Engineer: What is the target?

Analyst: HypA from Thermodesulfobacteriota, a nickel-handling hydrogenase maturation factor. The site is mostly helical, with an aromatic patch flanked by charged residues. All structures and outcomes here are model predictions, and experiments might disagree.

Engineer: The target sequence is: MHELPVTEKILETALAHAEQHGLSRIHSITLKIGELTDLEDRWLNHYFDYLSKDTIAAGAHLVVIRVPIVLKCNVCQTRCETTKEKMADEKCPHCGAEQRFSILSGREYFIEEMAAK

The starting antibody Fv is: VH: EVQLQESGPSLVKPSQTLSLTCSVTGDPITSNSWSWIRKFPGNKLEYMGYILSRGRRYYHPSLKSRISITRDTSKNQHYLQLSSVTTEDTATYYCANFFLDYWGEGTLVTVSA VL: DIVLTQSPATLSVTPGDSVSLSCRASQSVEEFLHWYQQKSHESPRLLIKYATTRESGIPSRFSGSGSGTDFTLSINSVETEDFGMYFCQQDFDRPRTFGGGTKLEIK

Predicted starting complex, target first:
């Protein structure tokens, strides 16, 4: 399950930041999660809560913001938003080109902000 | 294919430290998180603890004062140390991944005077 | 600690019988309940994960049901290779705990 390494990275990043800044409690962590990552909220939430219990992040709320898949047509440079389900069959809305896309967003995940004291 | 193999002594005297090695083949040890479990006589299973891929550890509260889980990435091994053993620590010891879907073969350790 | 209580302790059946094994948690573990088989001289083998999801390579005669506190492992038409110990295990909360097991034996 690939959510575990991701939740571990999120937790360790948040704890390292808290240590560096002398923080004593983490209340929430806002995450941007790309739709191409195949990361599921229920697994992220569960394993984050599971791993964080003995840390200053115990009980912290994860706020998950989904980042849509954005493609760029390599023929005409038009950008279009798509879904995982439609991506294989996507046609450029401007020129009709098929299978000629670059992925601009949707692969990434990161901490956007953290509420801590 | 990931494979796990426990190794170490089969007999340990009371008050000594039990030291076991889990050798991992098929993937780097840093690509996963790893567990230790033991099975007592009478078929009772106890989860002992884990080490995560980034090195954070967890130990069962009843063992916290006596247990250490460590790893050596250059040897692709992780280790269990259990100090101050008694006959009640007699069990078959298993290493596994974090999710407990891959287990080693297990090694019987008897604690006896 | 979350206590998992398995019943019956022993279940004696003839190959071809269909059986149900029970696991009850002392508090809700939601769907975070897993089933293992352990035959003599072998390591535990994951059968069902997250209460209902069959692990890859596990025969379709094995199925899991339940959520919260009451869980069932069903074996439809027991085969001779199915005899052995069955354990439930939760990872809803730390420490992870196992049930006491059900022994499935030939009648």
């Amino acid at each position: 399950m690939h959510e575990l390494p991701v939740t571990e990275k999120i937790l360790e990043t948040a704890l390292a930041h808290a240590e560096q800044h002398g923080l004593s409690r983490i209340h929430s962590i806002t995450l941007k999660i790309g739709e191409l990552t195949d990361l599921e909220d229920r697994w992220l939430n569960h394993y984050f809560d599971y791993l964080s219990k003995d840390t200053i992040a115990a009980g912290a709320h994860l706020v998950v913001i989904r980042v849509p898949i954005v493609l760029k047509c390599n023929v005409c440079q038009t950008r279009c938003e798509t879904t995982k389900e439609k991506m294989a069959d996507e046609k450029c809305p401007h020129c009709g080109a098929e299978q000629r896309f670059s992925i601009l967003s949707g692969r990434e995940y990161f901490i956007e902000e953290m509420a801590a004291k | 294919e990931v494979q796990l193999q426990e190794s170490g002594p089969s007999l340990v005297k009371p008050s000594q430290t039990l030291s076991l090695t889990c050798s991992v083949t098929g993937d780097p040890i840093t690509s996963n998180s790893w567990s230790w479990i033991r099975k007592f006589p009478g078929n009772k299973l106890e989860y002992m603890g884990y080490i995560l891929s980034r090195g954070r550890r967890y130990y069962h509260p009843s063992l916290k004062s006596r247990i250490s889980i460590t790893r050596d990435t250059s040897k692709n091994q992780h280790y269990l140390q259990l100090s101050s053993v008694t006959t009640e620590d007699t069990a078959t010891y298993y290493c596994a991944n974090f999710f407990l879907d891959y287990w080693g073969e297990g090694t019987l350790v008897t604690v006896s005077a | 600690d979350i206590v998992l209580t398995q019943s019956p302790a022993t279940l004696s059946v003839t190959p071809g019988d269909s059986v149900s094994l029970s696991c009850r948690a002392s508090q809700s573990v939601e769907e975070f309940l897993h089933w293992y088989q352990q035959k003599s001289h072998e390591s535990p083998r994951l059968l069902i994960k997250y209460a209902t999801t069959r692990e890859s390579g596990i025969p379709s005669r094995f199925s899991g049901s339940g959520s919260g506190t009451d869980f069932t492992l069903s074996i439809n038409s027991v085969e001779t290779e199915d005899f052995g110990m069955y354990f439930c295990q939760q990872d809803f909360d730390r420490p992870r705990t196992f049930g006491g097991g059900t022994k499935l034996e030939i009648k």

Analyst: Numbering is sequential along each chain. Antibody residues carry HC or LC, for heavy or light chain, and unlabelled residues are the target's. The incumbent is the best design so far.

Engineer: Would one expect HC arginine 54 to leucine to bind less well than the starting design?

Analyst: No, better binding is predicted. In CDR-H2, the arginine lies against Glu8, Lys9 and Glu12, its positive charge close to that of Lys9. Leucine keeps the backbone hydrogen bond to Glu8 and still rests against Glu8 and Glu12, so relief from repulsion probably explains the gain. This candidate becomes the incumbent.

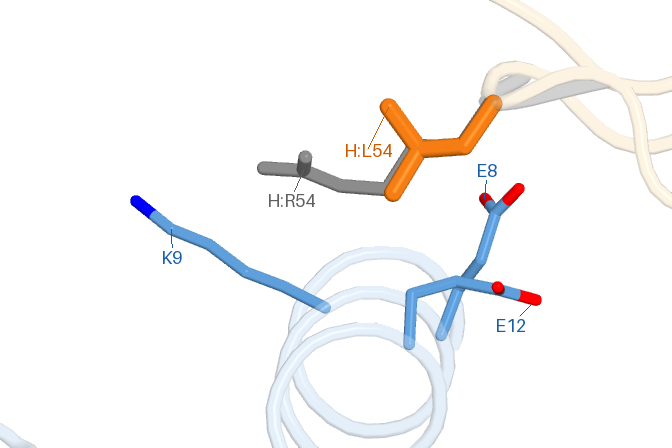
HC arginine 54 to leucine near Glu8, Lys9 and Glu12, with the old side chain gray, the new one orange and target residues blue. Here and below, any dashes link polar atoms that lie close in one sampled model; the text goes by what most predictions agree on, which may be fewer bonds.

Engineer: What consequence does HC arginine 56 to tyrosine, with LC aspartate 91 to tyrosine, have?

Analyst: Predicted binding becomes far weaker. In the incumbent, HC Arg56 forms a salt bridge with Glu12, and the backbone of LC Asp91 hydrogen-bonds to His46. The candidate cannot be placed reliably on the target. Lost charge pairing or added bulk could be responsible, but neither mutation is isolated.

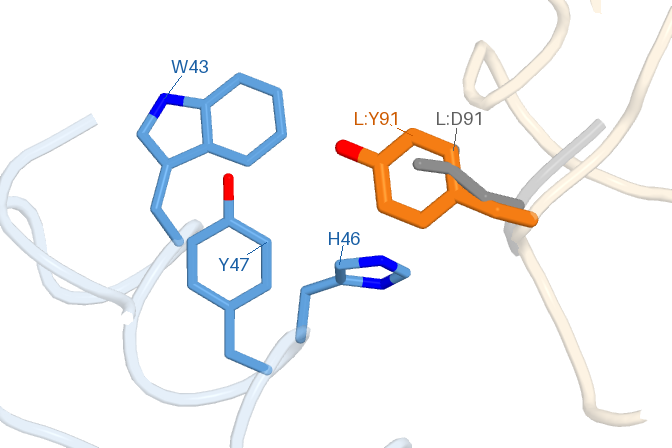
LC aspartate 91 to tyrosine near Trp43, His46 and Tyr47.

Engineer: How would LC arginine 94 to glutamate change the interaction?

Analyst: It is predicted to weaken it greatly. This CDR-L3 arginine pairs with Asp54, hydrogen-bonds to the target's Tyr50 backbone and leans against Tyr50 and Lys53. Glutamate keeps only the Tyr50 packing and puts a negative charge beside Asp54, likely turning attraction into repulsion.

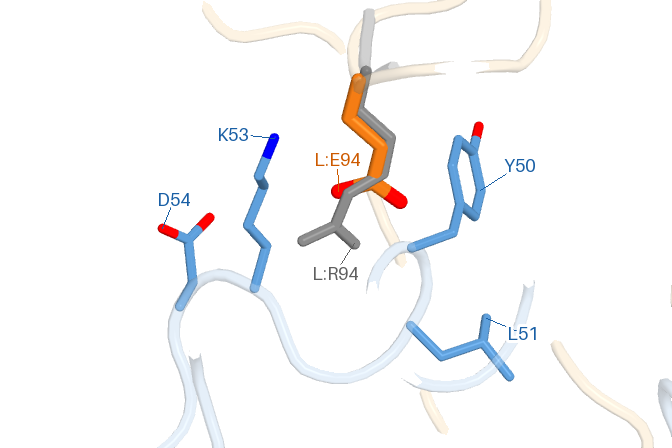
LC arginine 94 to glutamate near the target's Tyr50, Leu51, Lys53 and Asp54.

Engineer: Consider LC phenylalanine 92 to tyrosine. Does it raise, lower or preserve binding?

Analyst: It preserves predicted binding. Either ring only grazes His46 and the target's Tyr50, so the added hydroxyl seems to have little to do. The incumbent stays.

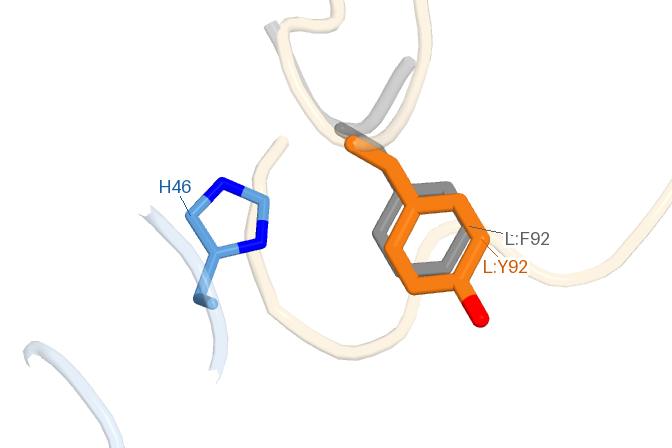
LC phenylalanine 92 to tyrosine near His46.

Engineer: Does LC serine in place of phenylalanine 32 retain, exceed or fall short of the incumbent's binding?

Analyst: It falls short in the prediction. The CDR-L1 ring sits against Trp43 and His46, whereas serine only brushes His46. The backbone bond from LC Asp91 to His46 disappears too. Serine may offer too little nonpolar surface here.

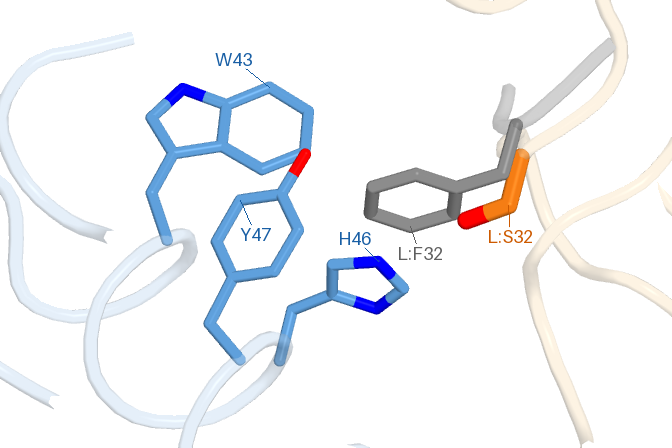
LC phenylalanine 32 to serine near Trp43, His46 and Tyr47.

Engineer: HC leucine 52 to tyrosine plus HC serine 53 to alanine: good idea or bad for binding?

Analyst: Bad, as modelled affinity drops sharply. HC Leu52 nestles against Glu8 and Leu51, while HC Ser53 hydrogen-bonds to Glu8 through backbone and side chain. No dependable binding arrangement emerges for the candidate. Tyrosine may crowd the site and alanine lacks the hydroxyl, but their effects cannot be separated.

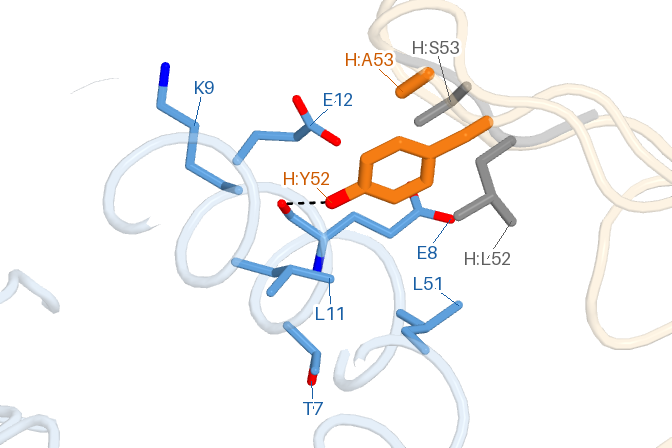
HC leucine 52 to tyrosine and HC serine 53 to alanine near Glu8, Leu11, Glu12 and Leu51.

Engineer: Would one expect HC leucine 54 to valine to bind less well than the incumbent?

Analyst: Yes, much weaker binding is expected. Valine still contacts Glu8 and Glu12 but loses the backbone bond to Glu8, which gains a hydrogen bond from HC Ser33. Branching next to the backbone may disturb the loop, so being hydrophobic is apparently not enough.

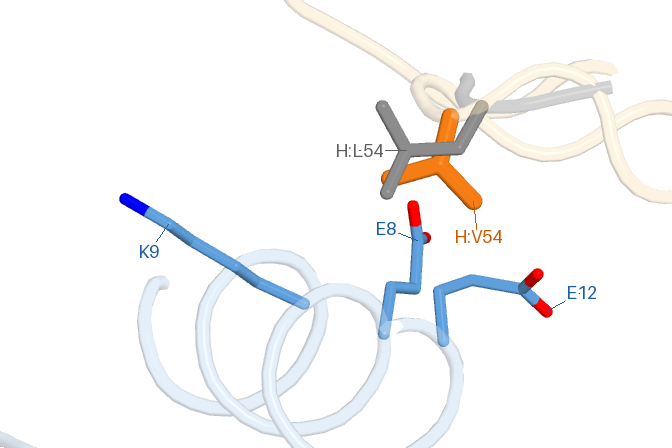
HC leucine 54 to valine near Glu8, Lys9 and Glu12.

Engineer: What does LC glutamate 31 to valine do to binding?

Analyst: Predicted binding is essentially unchanged. The salt bridge with Arg42 goes, valine makes no lasting contact, and LC Asp93 settles against Lys53. Exposed salt bridges often contribute little because water competes for the charges, which may apply here. The incumbent stays.

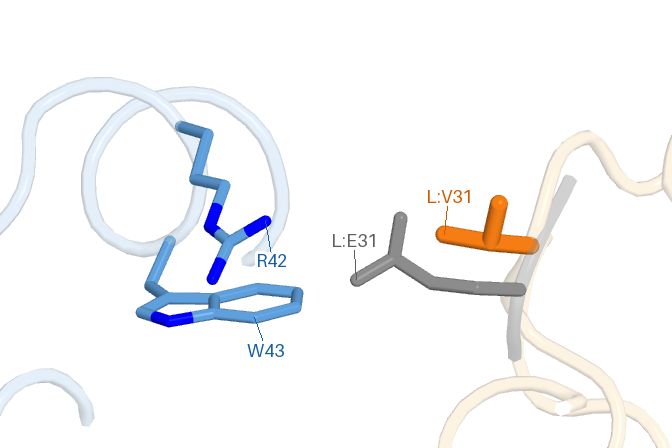
LC glutamate 31 to valine near Arg42 and Trp43.

Engineer: How would HC leucine 52 to methionine, with HC arginine 56 to histidine, change the interaction?

Analyst: It would weaken it, by the prediction. The antibody shifts: methionine meets Leu11 instead of Glu8 and Leu51, and histidine lies against Thr55 without the Glu12 salt bridge. HC Ser53 swaps Glu8 for Glu12, HC Ser33 bonds to Glu8, and HC Tyr50 leaves the target's Tyr50. The new contacts apparently fail to repay the old, though neither mutation alone can be blamed.

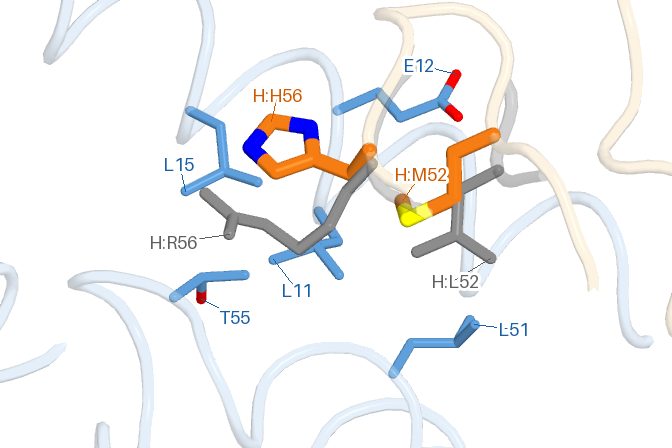
HC leucine 52 to methionine and HC arginine 56 to histidine near Leu11, Glu12, Leu51 and Thr55, with the old binder laid onto the new pose.

Engineer: Consider HC aspartate 101 to glutamate with LC arginine 96 to alanine. Is binding raised, lowered or preserved?

Analyst: Predicted binding is raised. HC position 101, in CDR-H3, has no persistent target contact either way. LC Arg96 hydrogen-bonds to the target's Tyr50, which alanine hardly reaches. LC Asp91 now lies against that ring, while HC Tyr50 loses contact with it. Removing a bulky charge may let the ring settle better, but the contacts give no clear explanation and neither mutation is isolated. Both carry forward in the new incumbent.

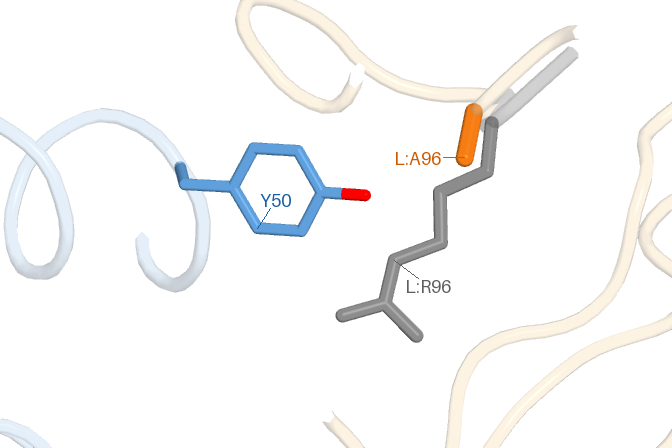
LC arginine 96 to alanine near the target's Tyr50.

Engineer: Does HC arginine 56 to tryptophan, with LC phenylalanine 32 to serine, retain, exceed or fall short of that?

Analyst: It falls far short in predicted binding, and its placement is uncertain. The mutations remove the charge that pairs with Glu12 and the ring that meets Trp43 and His46. That serine was unfavorable by itself earlier, so tryptophan's share is unclear.

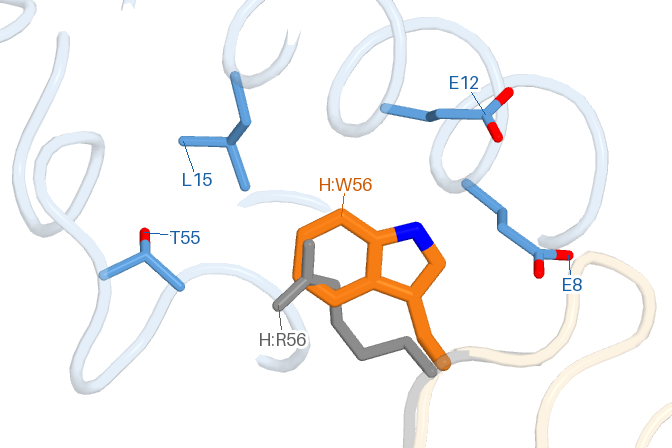
HC arginine 56 to tryptophan near Glu8, Glu12, Leu15 and Thr55.

Engineer: LC phenylalanine 32 to threonine: good idea or bad?

Analyst: Neither, since modelled binding holds steady. Threonine gives up His46 but stays against Trp43, which serine does not. Its methyl group may supply enough nonpolar contact, although serine was assessed on its own in an earlier incumbent. Phenylalanine stays.

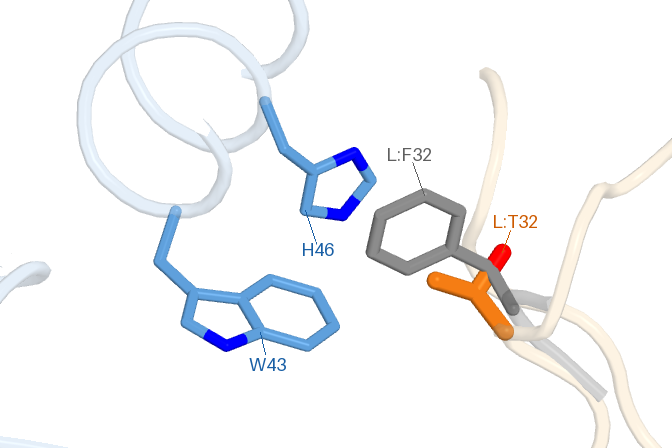
LC phenylalanine 32 to threonine near Trp43 and His46.

Engineer: Would one expect HC serine 53 to threonine, with HC leucine 54 to asparagine, to bind less well?

Analyst: Yes, far weaker binding is expected. The backbone bonds to Glu8 survive, but the serine's side-chain bond goes, as does the leucine's packing, which in this incumbent spans Glu8, Lys9 and Glu12. HC Arg56 also loses Glu12, while HC Ser33 gains a bond to Glu8. The pair seems to loosen the side-chain fit along this helix.

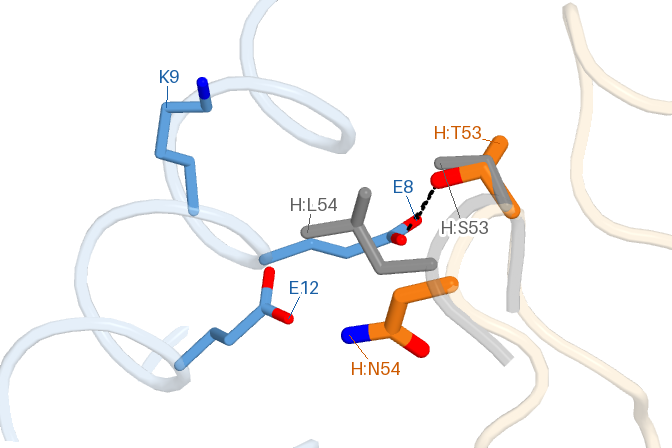
HC serine 53 to threonine and HC leucine 54 to asparagine near Glu8, Lys9 and Glu12.

Engineer: What follows from HC tyrosine 50 to proline together with HC phenylalanine 99 to tyrosine?

Analyst: Binding becomes much weaker in the model. Proline loses the tyrosine's contact with Leu51, and HC Phe98 loses Leu51 too. HC Tyr99 keeps Leu4 and Tyr47 but trades Met1 packing for a hydrogen bond to His2. HC Tyr58 newly engages Leu51, and LC Arg94 bonds to the Lys53 backbone. Proline may distort its strand, but either mutation could be costly.

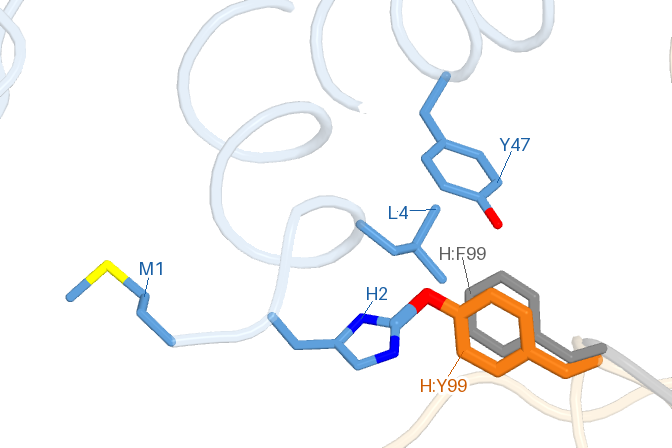
HC phenylalanine 99 to tyrosine near Met1, His2, Leu4 and Tyr47.

Engineer: How would HC serine 33 to alanine, with LC arginine 94 to glutamate, change the interaction?

Analyst: The prediction is that it weakens it. The CDR-H1 serine only skims Leu4 and Glu8, and alanine just Leu4. Glutamate keeps the packing against the target's Tyr50 and a backbone bond to Lys53, but loses the bond to Tyr50 and faces Asp54 with like charge. Given its earlier result, the charge reversal is the likelier cause.

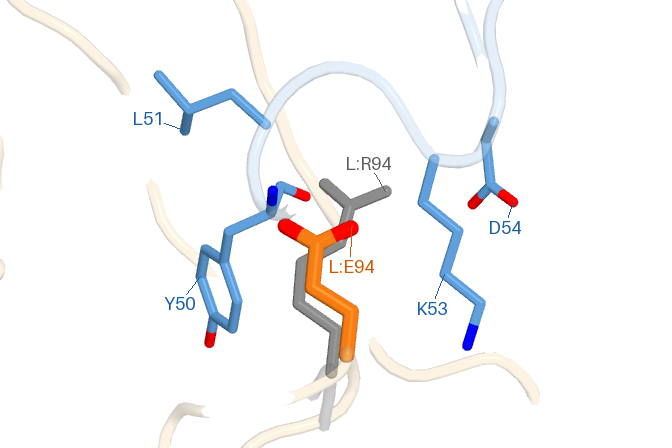
LC arginine 94 to glutamate near the target's Tyr50, Leu51, Lys53 and Asp54.

Engineer: Consider LC glutamate 31 to aspartate. Does it raise, lower or preserve binding?

Analyst: It preserves it, as modelled. The shorter acid loses its packing against Arg42 but keeps the salt bridge, and LC Glu30 also pairs with Arg42. Together with valine, this suggests a tolerant position. The incumbent stays.

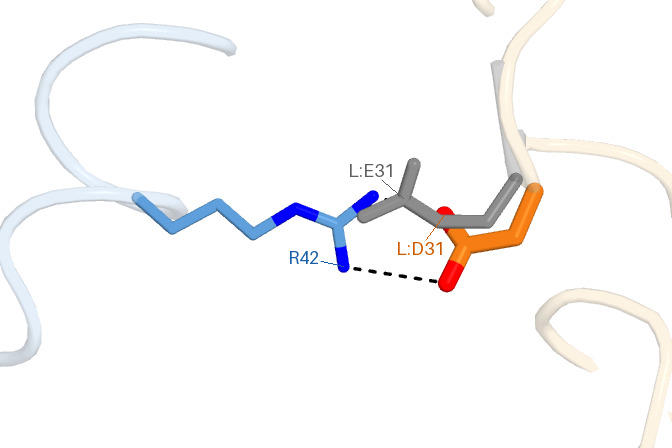
LC glutamate 31 to aspartate near Arg42.

Engineer: Which design is best overall?

Analyst: The one combining HC arginine 54 to leucine, HC aspartate 101 to glutamate and LC arginine 96 to alanine. It is predicted to bind far better than the start, with a confidently modelled interface.

Its sequence is: VH: EVQLQESGPSLVKPSQTLSLTCSVTGDPITSNSWSWIRKFPGNKLEYMGYILSLGRRYYHPSLKSRISITRDTSKNQHYLQLSSVTTEDTATYYCANFFLEYWGEGTLVTVSA VL: DIVLTQSPATLSVTPGDSVSLSCRASQSVEEFLHWYQQKSHESPRLLIKYATTRESGIPSRFSGSGSGTDFTLSINSVETEDFGMYFCQQDFDRPATFGGGTKLEIK

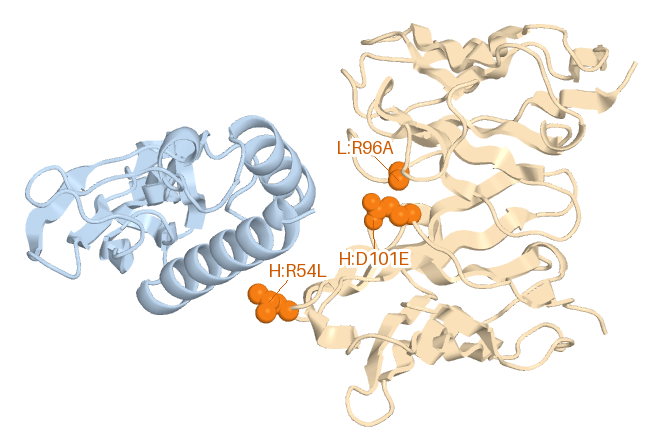
The whole final complex, with the target pale blue, the binder pale orange and side chains that differ from the start as orange spheres.

Engineer: So what does this target want from a binder?

Analyst: The predictions favor leucine at HC 54 beside Glu8, Lys9 and Glu12, and arginine at LC 94 facing Asp54. HC Leu52, HC Ser53 and HC Arg56 look worth keeping for their packing, hydrogen bonding and charge pairing, though they change only in paired mutations. HC Tyr50, HC Phe98, HC Phe99 and LC Tyr50 cover the hydrophobic surface around Met1, Leu4, Tyr47 and Leu51. LC 32 seems to need nonpolar contact with Trp43, from phenylalanine or threonine. Alanine at LC 96 is favored in combination with HC Glu101, while LC 31 and LC 92 tolerate the changes tried.

The predictions argue against positive charge near Lys9, negative charge near Asp54, valine at HC 54, serine at LC 32, and combinations that disturb the hold of CDR-H2 on Glu8 and Glu12.